Mutating a nanobody against a Granulicella transcriptional regulator

The surface covered by the nanobody was mostly helical, with leucines, a tryptophan and a histidine lying among several glutamates. It belonged to a winged helix-turn-helix transcriptional regulator from Granulicella, shown here as what may be a single domain. Every structure was computed, and every binding outcome is a prediction drawn from a modeled interface rather than a measurement.

Target sequence: MAKSKKNRIDWAEANAACEALTEQQDSLTRDIVTRLAEKWTLWALAELAEAEGPLRFSRLMERVEGVSQKSLTKVLRQLERDGLVTRTVFAEVPPRVEYAITDLALEMLELVHPLWRWTTINIAKFEAAHAGYDRGHGR

Starting nanobody: QVQLVESGGGLVQAGDSLRLSCAASGRTFGILIMGWFRQAPGKERERVASITSSGGSTDYADSVKGRFTISRDNAKRTLYLQMNTLKPEDTAVYYCAAAKLFSPDYWGQGTQVTVSS

This is the structural model for those sequences.
């Protein structure tokens, strides 16, 4: 393992994957990755992943502390459109609506976890950078 | 909160096989990765093998490739490590671990594996 490229991006493989995309596919890829980084998206996905089953909107909103109804509605609509969440309407009076994470979304979360772990391991470096910046920029 | 309990350790001869089990209980939904680690006396804990929740990716330490196989049974919430062709160098306490997003890792109490020559 001493000369492994394990900690580096395989530039040839990464470039080949990108070059195979149409312009529309490339745009969608960027959009999906960008949406995943938005303020509430990962938290909503993580809460749906941790739930024992589907959640109603109000239960999910309780778990994503501080999110507004408007923001969560937007997040869930986008996640449903991307195939990362399912929305199920049960024919009751009044109708019951539930949200559940998809297997595709679980795969994405598995890819995010190494980044989160790396960040936690390096947290002292980020704290030092903040302190250095704050001393230089007035507080 | 996740509880992990390992079993299946013991004393065996070099060349023997053992199968370790790790039973997961509690809030096990949302576990993304599970793995086996080991710690020999006087050494640092090292990763032996890991498997994603989707089952699509496994990874092994070089020292165990071809001899050990990690697998999981999601219905039983159980992680396995099949250890074949055991060597005295495999002697260690073996730990089960599980990872969730935005959470510290969960660890079992460990099970002793001793391989005599």
């Amino acid at each position: 393992m001493a000369k492994s490229k394990k900690n580096r991006i395989d530039w040839a493989e990464a470039n080949a994957a990108c070059e195979a995309l149409t312009e529309q596919q490339d745009s969608l890829t960027r959009d999906i990755v960008t949406r995943l980084a938005e303020k509430w998206t990962l938290w909503a996905l993580a809460e749906l992943a941790e739930a024992e089953g589907p959640l109603r909107f109000s239960r999910l909103m309780e778990r994503v502390e501080g999110v507004s109804q408007k923001s969560l509605t937007k997040v869930l609509r986008q996640l449903e459109r991307d195939g990362l969440v399912t929305r199920t309407v049960f024919a009751e009076v009044p109708p019951r609506v539930e949200y559940a994470i998809t297997d595709l979304a679980l795969e994405m979360l598995e890819l995010v976890h190494p980044l989160w772990r790396w960040t936690t391991i390096n947290i002292a470096k980020f704290e030092a950078a903040h302190a250095g910046y704050d001393r230089g920029h007035g507080r | 909160q996740v509880q992990l309990v390992e079993s299946g350790g013991g004393l065996v001869q070099a060349g023997d096989s053992l199968r370790l089990s790790c039973a997961a209980s509690g809030r096990t939904f949302g576990i993304l990765i599970m793995g086996w680690f080991r710690q020999a006396p006087g050494k640092e804990r090292e990763r032996v093998a890991s498997i994603t929740s989707s089952g699509g990716s496994t990874d092994y330490a070089d020292s165990v490739k071809g001899r050990f196989t990690i697998s999981r049974d999601n219905a039983k919430r159980t992680l396995y490590l099949q250890m074949n062709t055991l060597k005295p160098e495999d002697t260690a306490v073996y730990y089960c671990a599980a990872a969730k997003l935005f959470s510290p890792d969960y660890w079992g109490q460990g099970t002793q594996v001793t391989v005599s020559s």

Residues are numbered sequentially along each chain, not by an antibody scheme. Each step mutated the parent sequence, meaning the best design up to that point, and was compared with it. Mutations always refer to the binder, whose variable loops are CDR1, CDR2 and CDR3.

The first step was T52->V in CDR2, where the threonine rested against the target's E110. Think of it as a predicted downgrade to binding. The variant could not be placed reliably on the target. Valine keeps threonine's shape but lacks its hydroxyl, which may have suited the acidic neighbor.

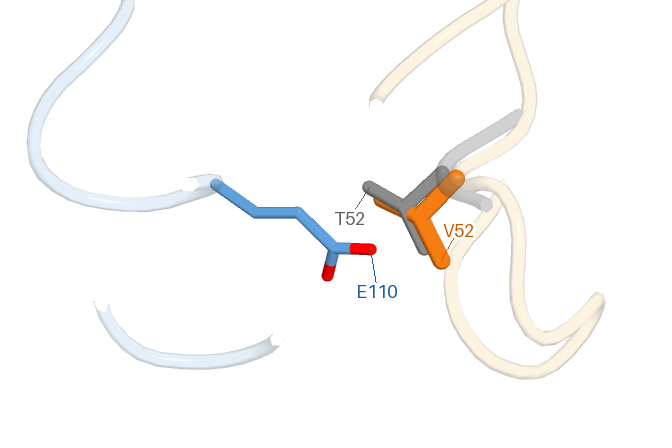
T52->V by the target's E110, with the variant laid onto the earlier design's pose, the old side chain gray, the new one orange and target residues blue. The close-ups each come from a single predicted structure, whose polar contacts are dashed; the discussion ignores those that don't recur across predictions.

S54->Y replaced a CDR2 serine that hydrogen-bonded to the target's E110 through both backbone and side chain. The computed verdict was neutral for binding, and the parent sequence stayed. The variant's position was uncertain, so how the large ring was accommodated is unknown.

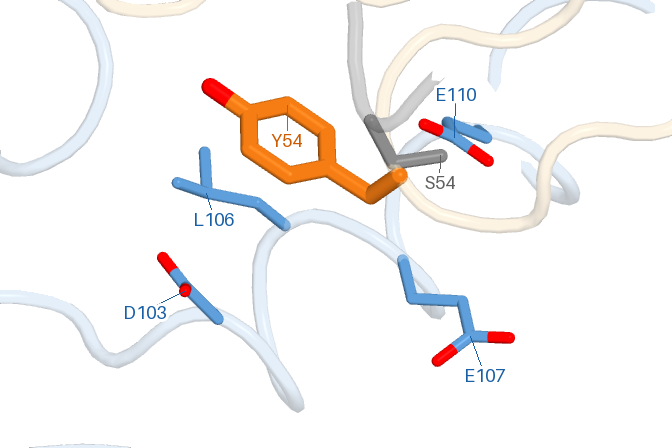
S54->Y with the target's D103, L106, E107 and E110.

G30->R added a long side chain in CDR1, where the glycine's backbone hydrogen-bonded to that of the target's A49. The modeling suggested that this loosened binding. No dependable pose emerged, but so close an approach of two backbones may leave little room for arginine.

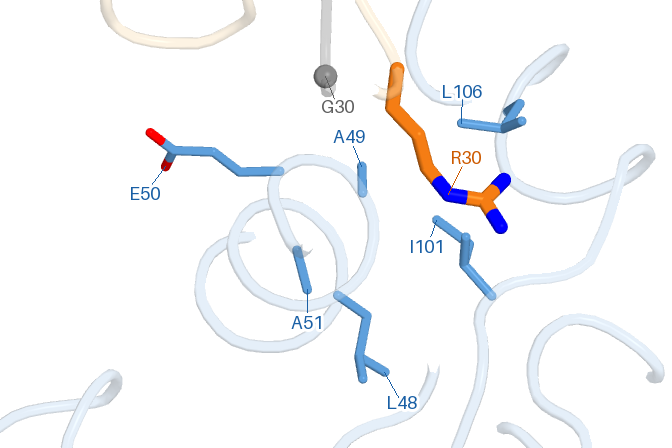
G30->R with the target's A49, E50 and nearby residues.

The next step paired T52->N, beside the target's E110, with F102->V in CDR3, whose ring lay against the target's L42, A46 and W116. With both in the binder, predicted affinity fell. The pose was unresolved, and although valine offers less nonpolar surface than phenylalanine, either mutation could have been responsible.

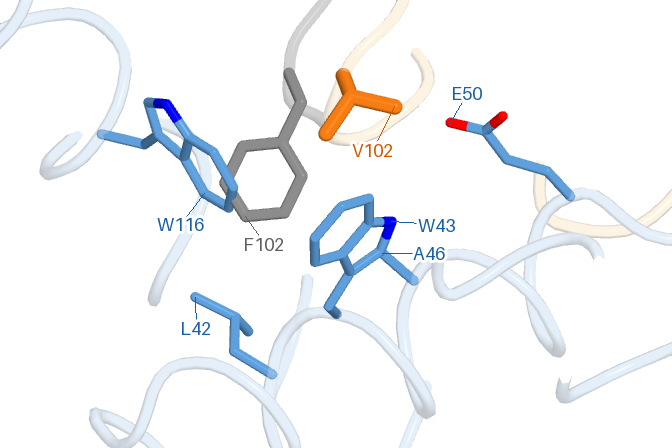
F102->V with the target's L42, A46 and W116.

The binder was then altered by K100->N and F102->M, changing both the CDR3 lysine that formed a salt bridge with the target's E50 and that same ring. Its predicted grip loosened. Without a trustworthy pose, the lost charge and the lost ring were both plausible causes.

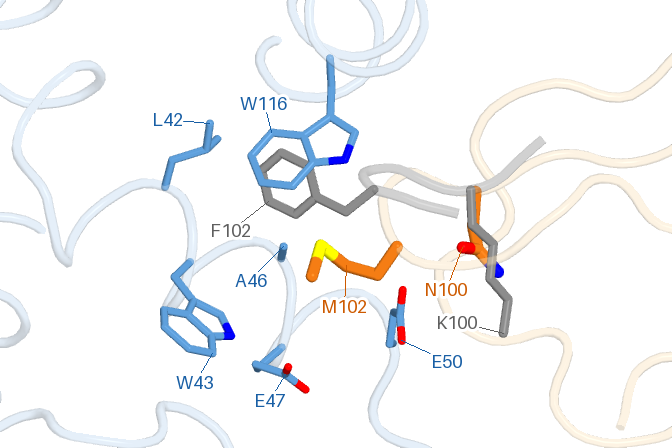
F102->M and K100->N with the target's L42, A46, E50 and W116.

L32->R put a charge in place of a CDR1 leucine nestled against the target's L109, E110 and H113. This counted as a downgrade to predicted binding. The model settled on no clear arrangement. Despite the nearby glutamate, the spot probably suited a compact nonpolar side chain better.

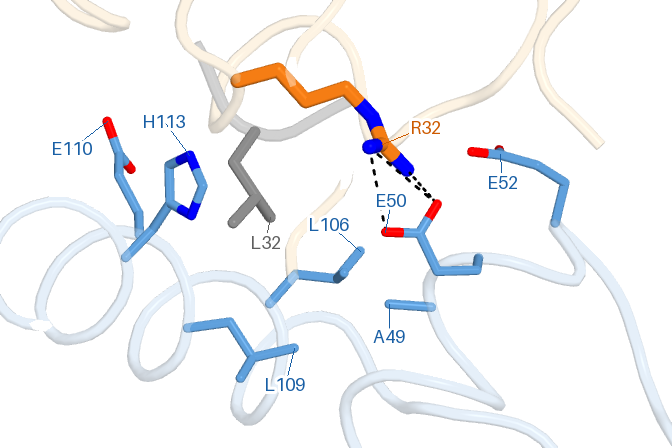
L32->R with the target's L109, E110 and H113.

S53->A and S103->T came together. The CDR2 serine hydrogen-bonded through its backbone to the target's E110, while the CDR3 serine only grazed the target's W116. The pair was predicted to destabilize binding. Alanine can make the same backbone bond, and no reliable pose was available, so the contacts did not explain the loss.

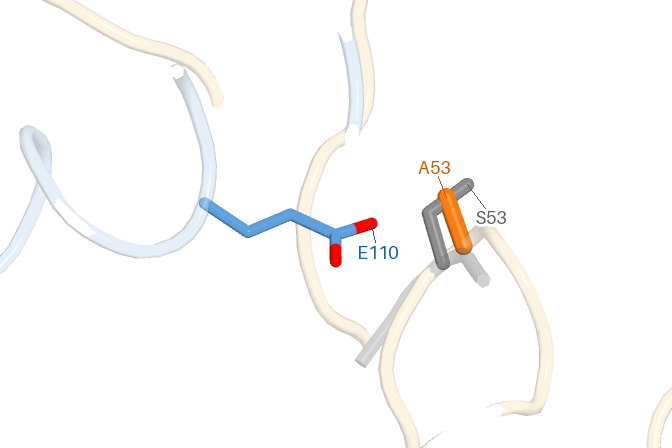
S53->A with the target's E110.

R27->L removed a CDR1 charge that sat close to the like charge of the target's R63. Relative to the parent sequence, modeled binding weakened. Relief from repulsion might have been expected to help, and the variant's uncertain placement gave no explanation. Perhaps leucine was a poor match for this polar edge.

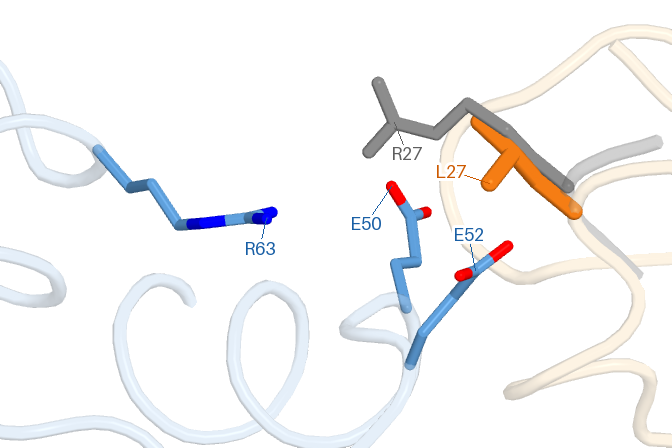
R27->L with the target's E50, E52 and R63.

F29->A trimmed a CDR1 ring that leaned on the target's E50, A51 and E52. When alanine went in, predicted affinity rose, and the variant became the parent sequence. A29 touched only E50. A bulky hydrophobic ring may have been an awkward partner for glutamates, which favor contact with water.

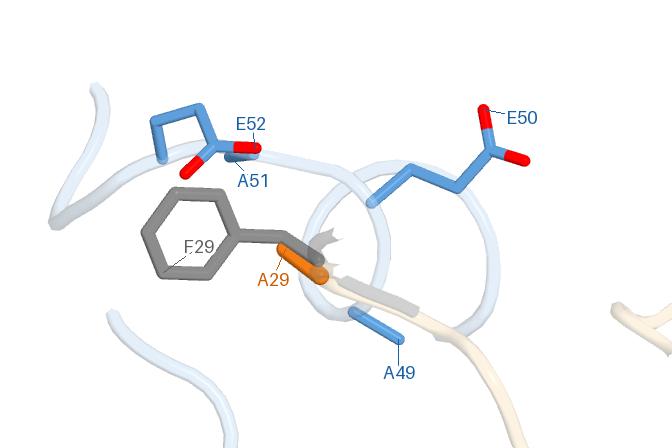
F29->A with the target's E50, A51 and E52.

The binder next received R27->H, near the target's R63, and F102->S, at the patch formed by the target's L42, A46 and W116. Its computed grip stayed about the same, and neither mutation was kept. The pose shifted: H27 hydrogen-bonded to the target's E52 and the backbone of E50, and also lay against E52, while S102 retained contact with W116 alone. Gains in CDR1 may have offset losses in CDR3.

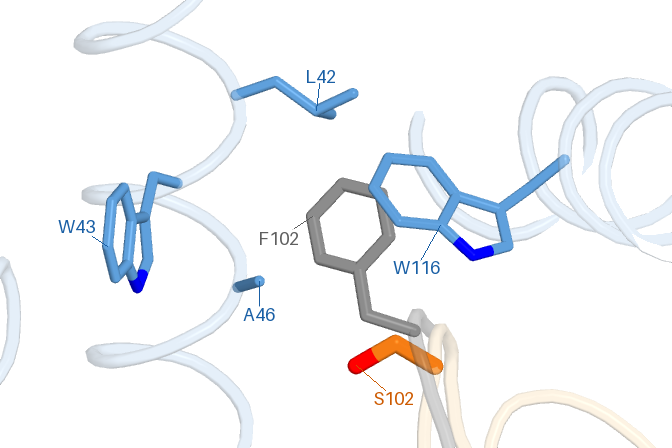
F102->S with the target's L42, W43, A46 and W116.

D59->E lengthened a CDR2 aspartate that had formed a salt bridge with the target's K6 in the starting model but had no steady contact in the current parent sequence. Think of it as a neutral mutation for predicted binding, and one that was not carried forward. Glutamate found no lasting partner either, suggesting a peripheral position.

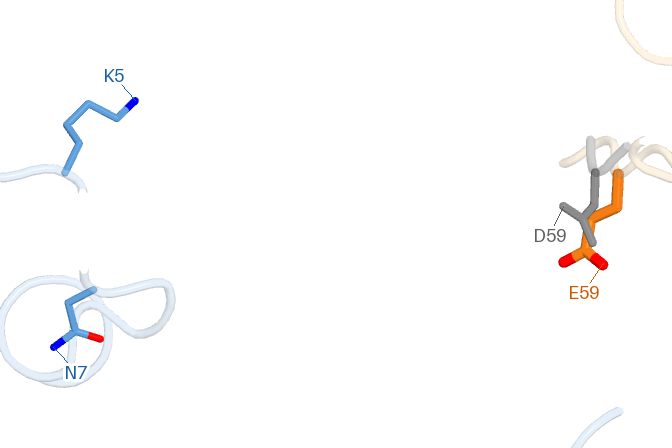
D59->E with the target's K5 and N7.

A99->Y enlarged a CDR3 residue that touched the target's H113. The prediction was again neutral, so alanine stayed. Tyrosine also lay against H113 but gained no other partner, so its extra bulk apparently added little.

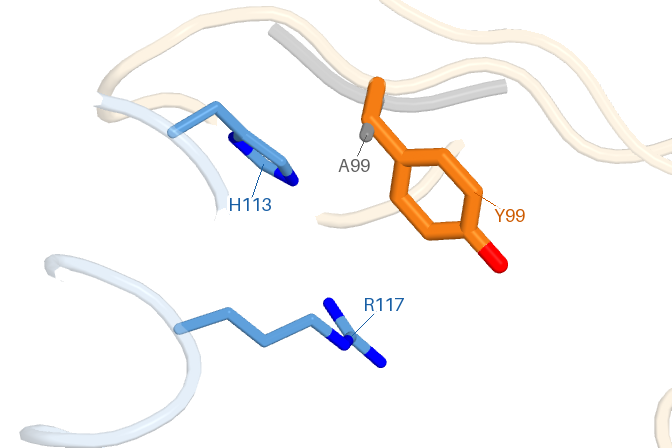
A99->Y with the target's H113 and R117.

I33->T made a CDR1 residue smaller and more polar where it only brushed the target's H113. The modeled complex suggested little change in binding, and isoleucine was retained. Threonine made no consistent contact, but there had probably been little to lose.

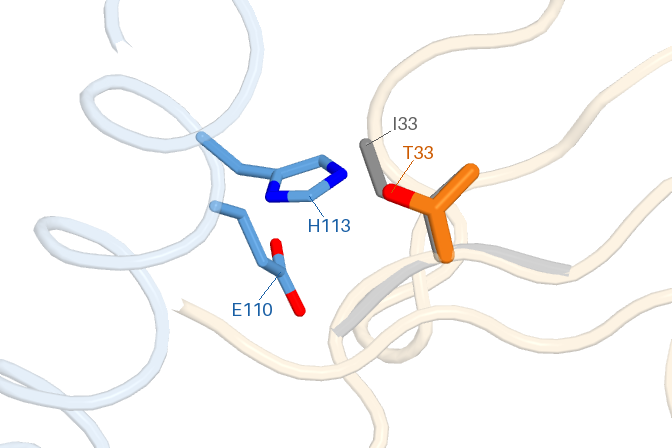
I33->T with the target's E110 and H113.

F102->D exchanged the CDR3 ring against the target's L42, A46 and W116 for an acid. With aspartate in the binder, predicted affinity fell sharply. No pose could be trusted. Since serine had been tolerated alongside R27->H, the likely trouble went beyond losing the ring: a negative charge is costly to bury in a nonpolar patch, especially near the target's E50.

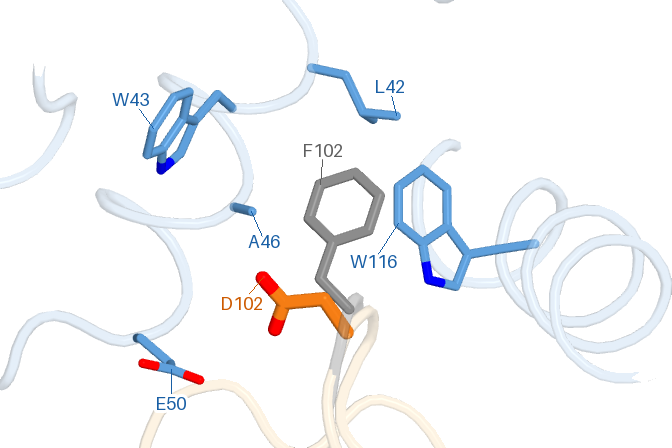
F102->D with the target's L42, A46, E50 and W116.

The binder was then changed by G55->S, at a CDR2 glycine with no steady contact, and S103->R, at a CDR3 serine that lightly touched the target's E50 and W116. Its predicted grip tightened greatly, making this the new parent sequence. S55 hydrogen-bonded to the target's E110 through backbone and side chain, while the binder's S54 gave up its side-chain bond there. R103 formed salt bridges with the target's E47 and E50. Both mutations plausibly complemented the acidic surface, but neither was tested alone.

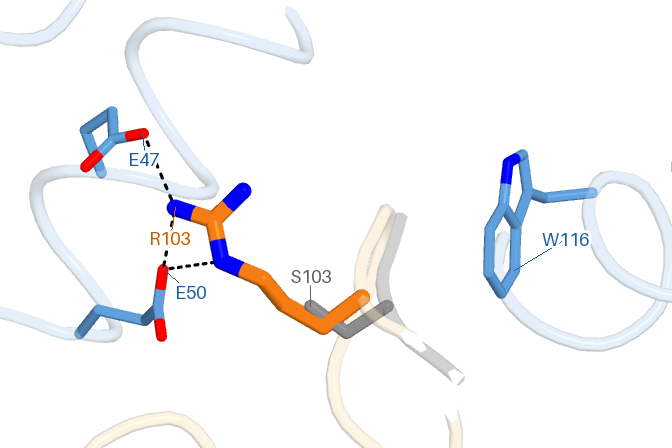
S103->R with the target's E47, E50 and W116.

S54->T added a methyl group to the CDR2 serine, which now touched the target's L106 and kept its backbone bond to E110. This was an upgrade to predicted binding and was carried forward. T54 fitted against the target's D103, L106 and E107 and bonded to E110 through side chain as well as backbone, although the binder's L32 lost contact with H113. The small branch probably filled space and oriented the hydroxyl, a benefit not seen with the much larger tyrosine in the starting design.

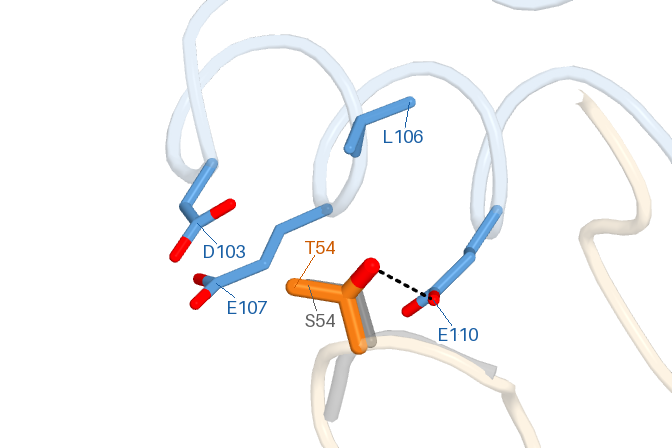
S54->T with the target's D103, L106, E107 and E110.

L101->N placed an amide where a CDR3 leucine sat among the target's A46, V112, H113 and W116. The computed verdict was destabilizing for binding, so leucine remained. Asparagine lost those contacts and touched only the target's L109, probably because it was too polar for this largely hydrophobic site.

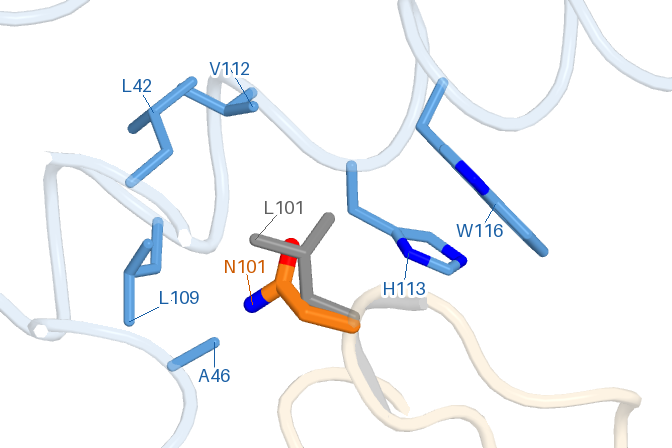
L101->N with the target's A46, L109, V112, H113 and W116.

The best design overall carried F29->A, S54->T, G55->S and S103->R. It had a confidently modeled interface and was predicted to bind far better than the starting nanobody.

Final nanobody: QVQLVESGGGLVQAGDSLRLSCAASGRTAGILIMGWFRQAPGKERERVASITSTSGSTDYADSVKGRFTISRDNAKRTLYLQMNTLKPEDTAVYYCAAAKLFRPDYWGQGTQVTVSS

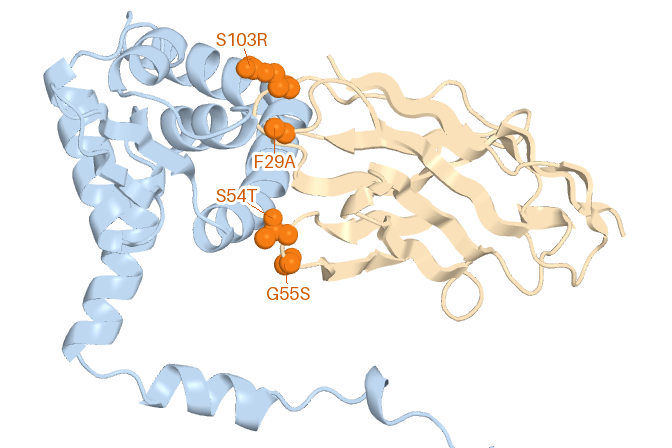
The whole final complex, with the target pale blue, the binder pale orange and the side chains that differ from the start as orange spheres.

The predictions favored a nonpolar core bordered by partners for the target's glutamates. In the core, the binder's L101 and F102 covered the target's L42, A46, V112, H113 and W116, while the binder's L32 met L109. These positions were best kept hydrophobic, although serine at 102 was tolerated with a second mutation and a shifted pose.

Around that core, the favored design set small hydroxyl-bearing residues at binder positions 52 to 55 around the target's E110, with threonine preferred at 54. The binder's K100 and R103 supplied positive charge to the target's E47 and E50 patch, and its D105 paired with the target's R117. In CDR1, the predictions preferred glycine at 30 and alanine at 29, while the substitutions tried at binder positions 33, 59 and 99 mattered little. They argued against arginine at 30 or 32, leucine at 27, valine at 52, asparagine at 101 and, most strongly, aspartate at 102.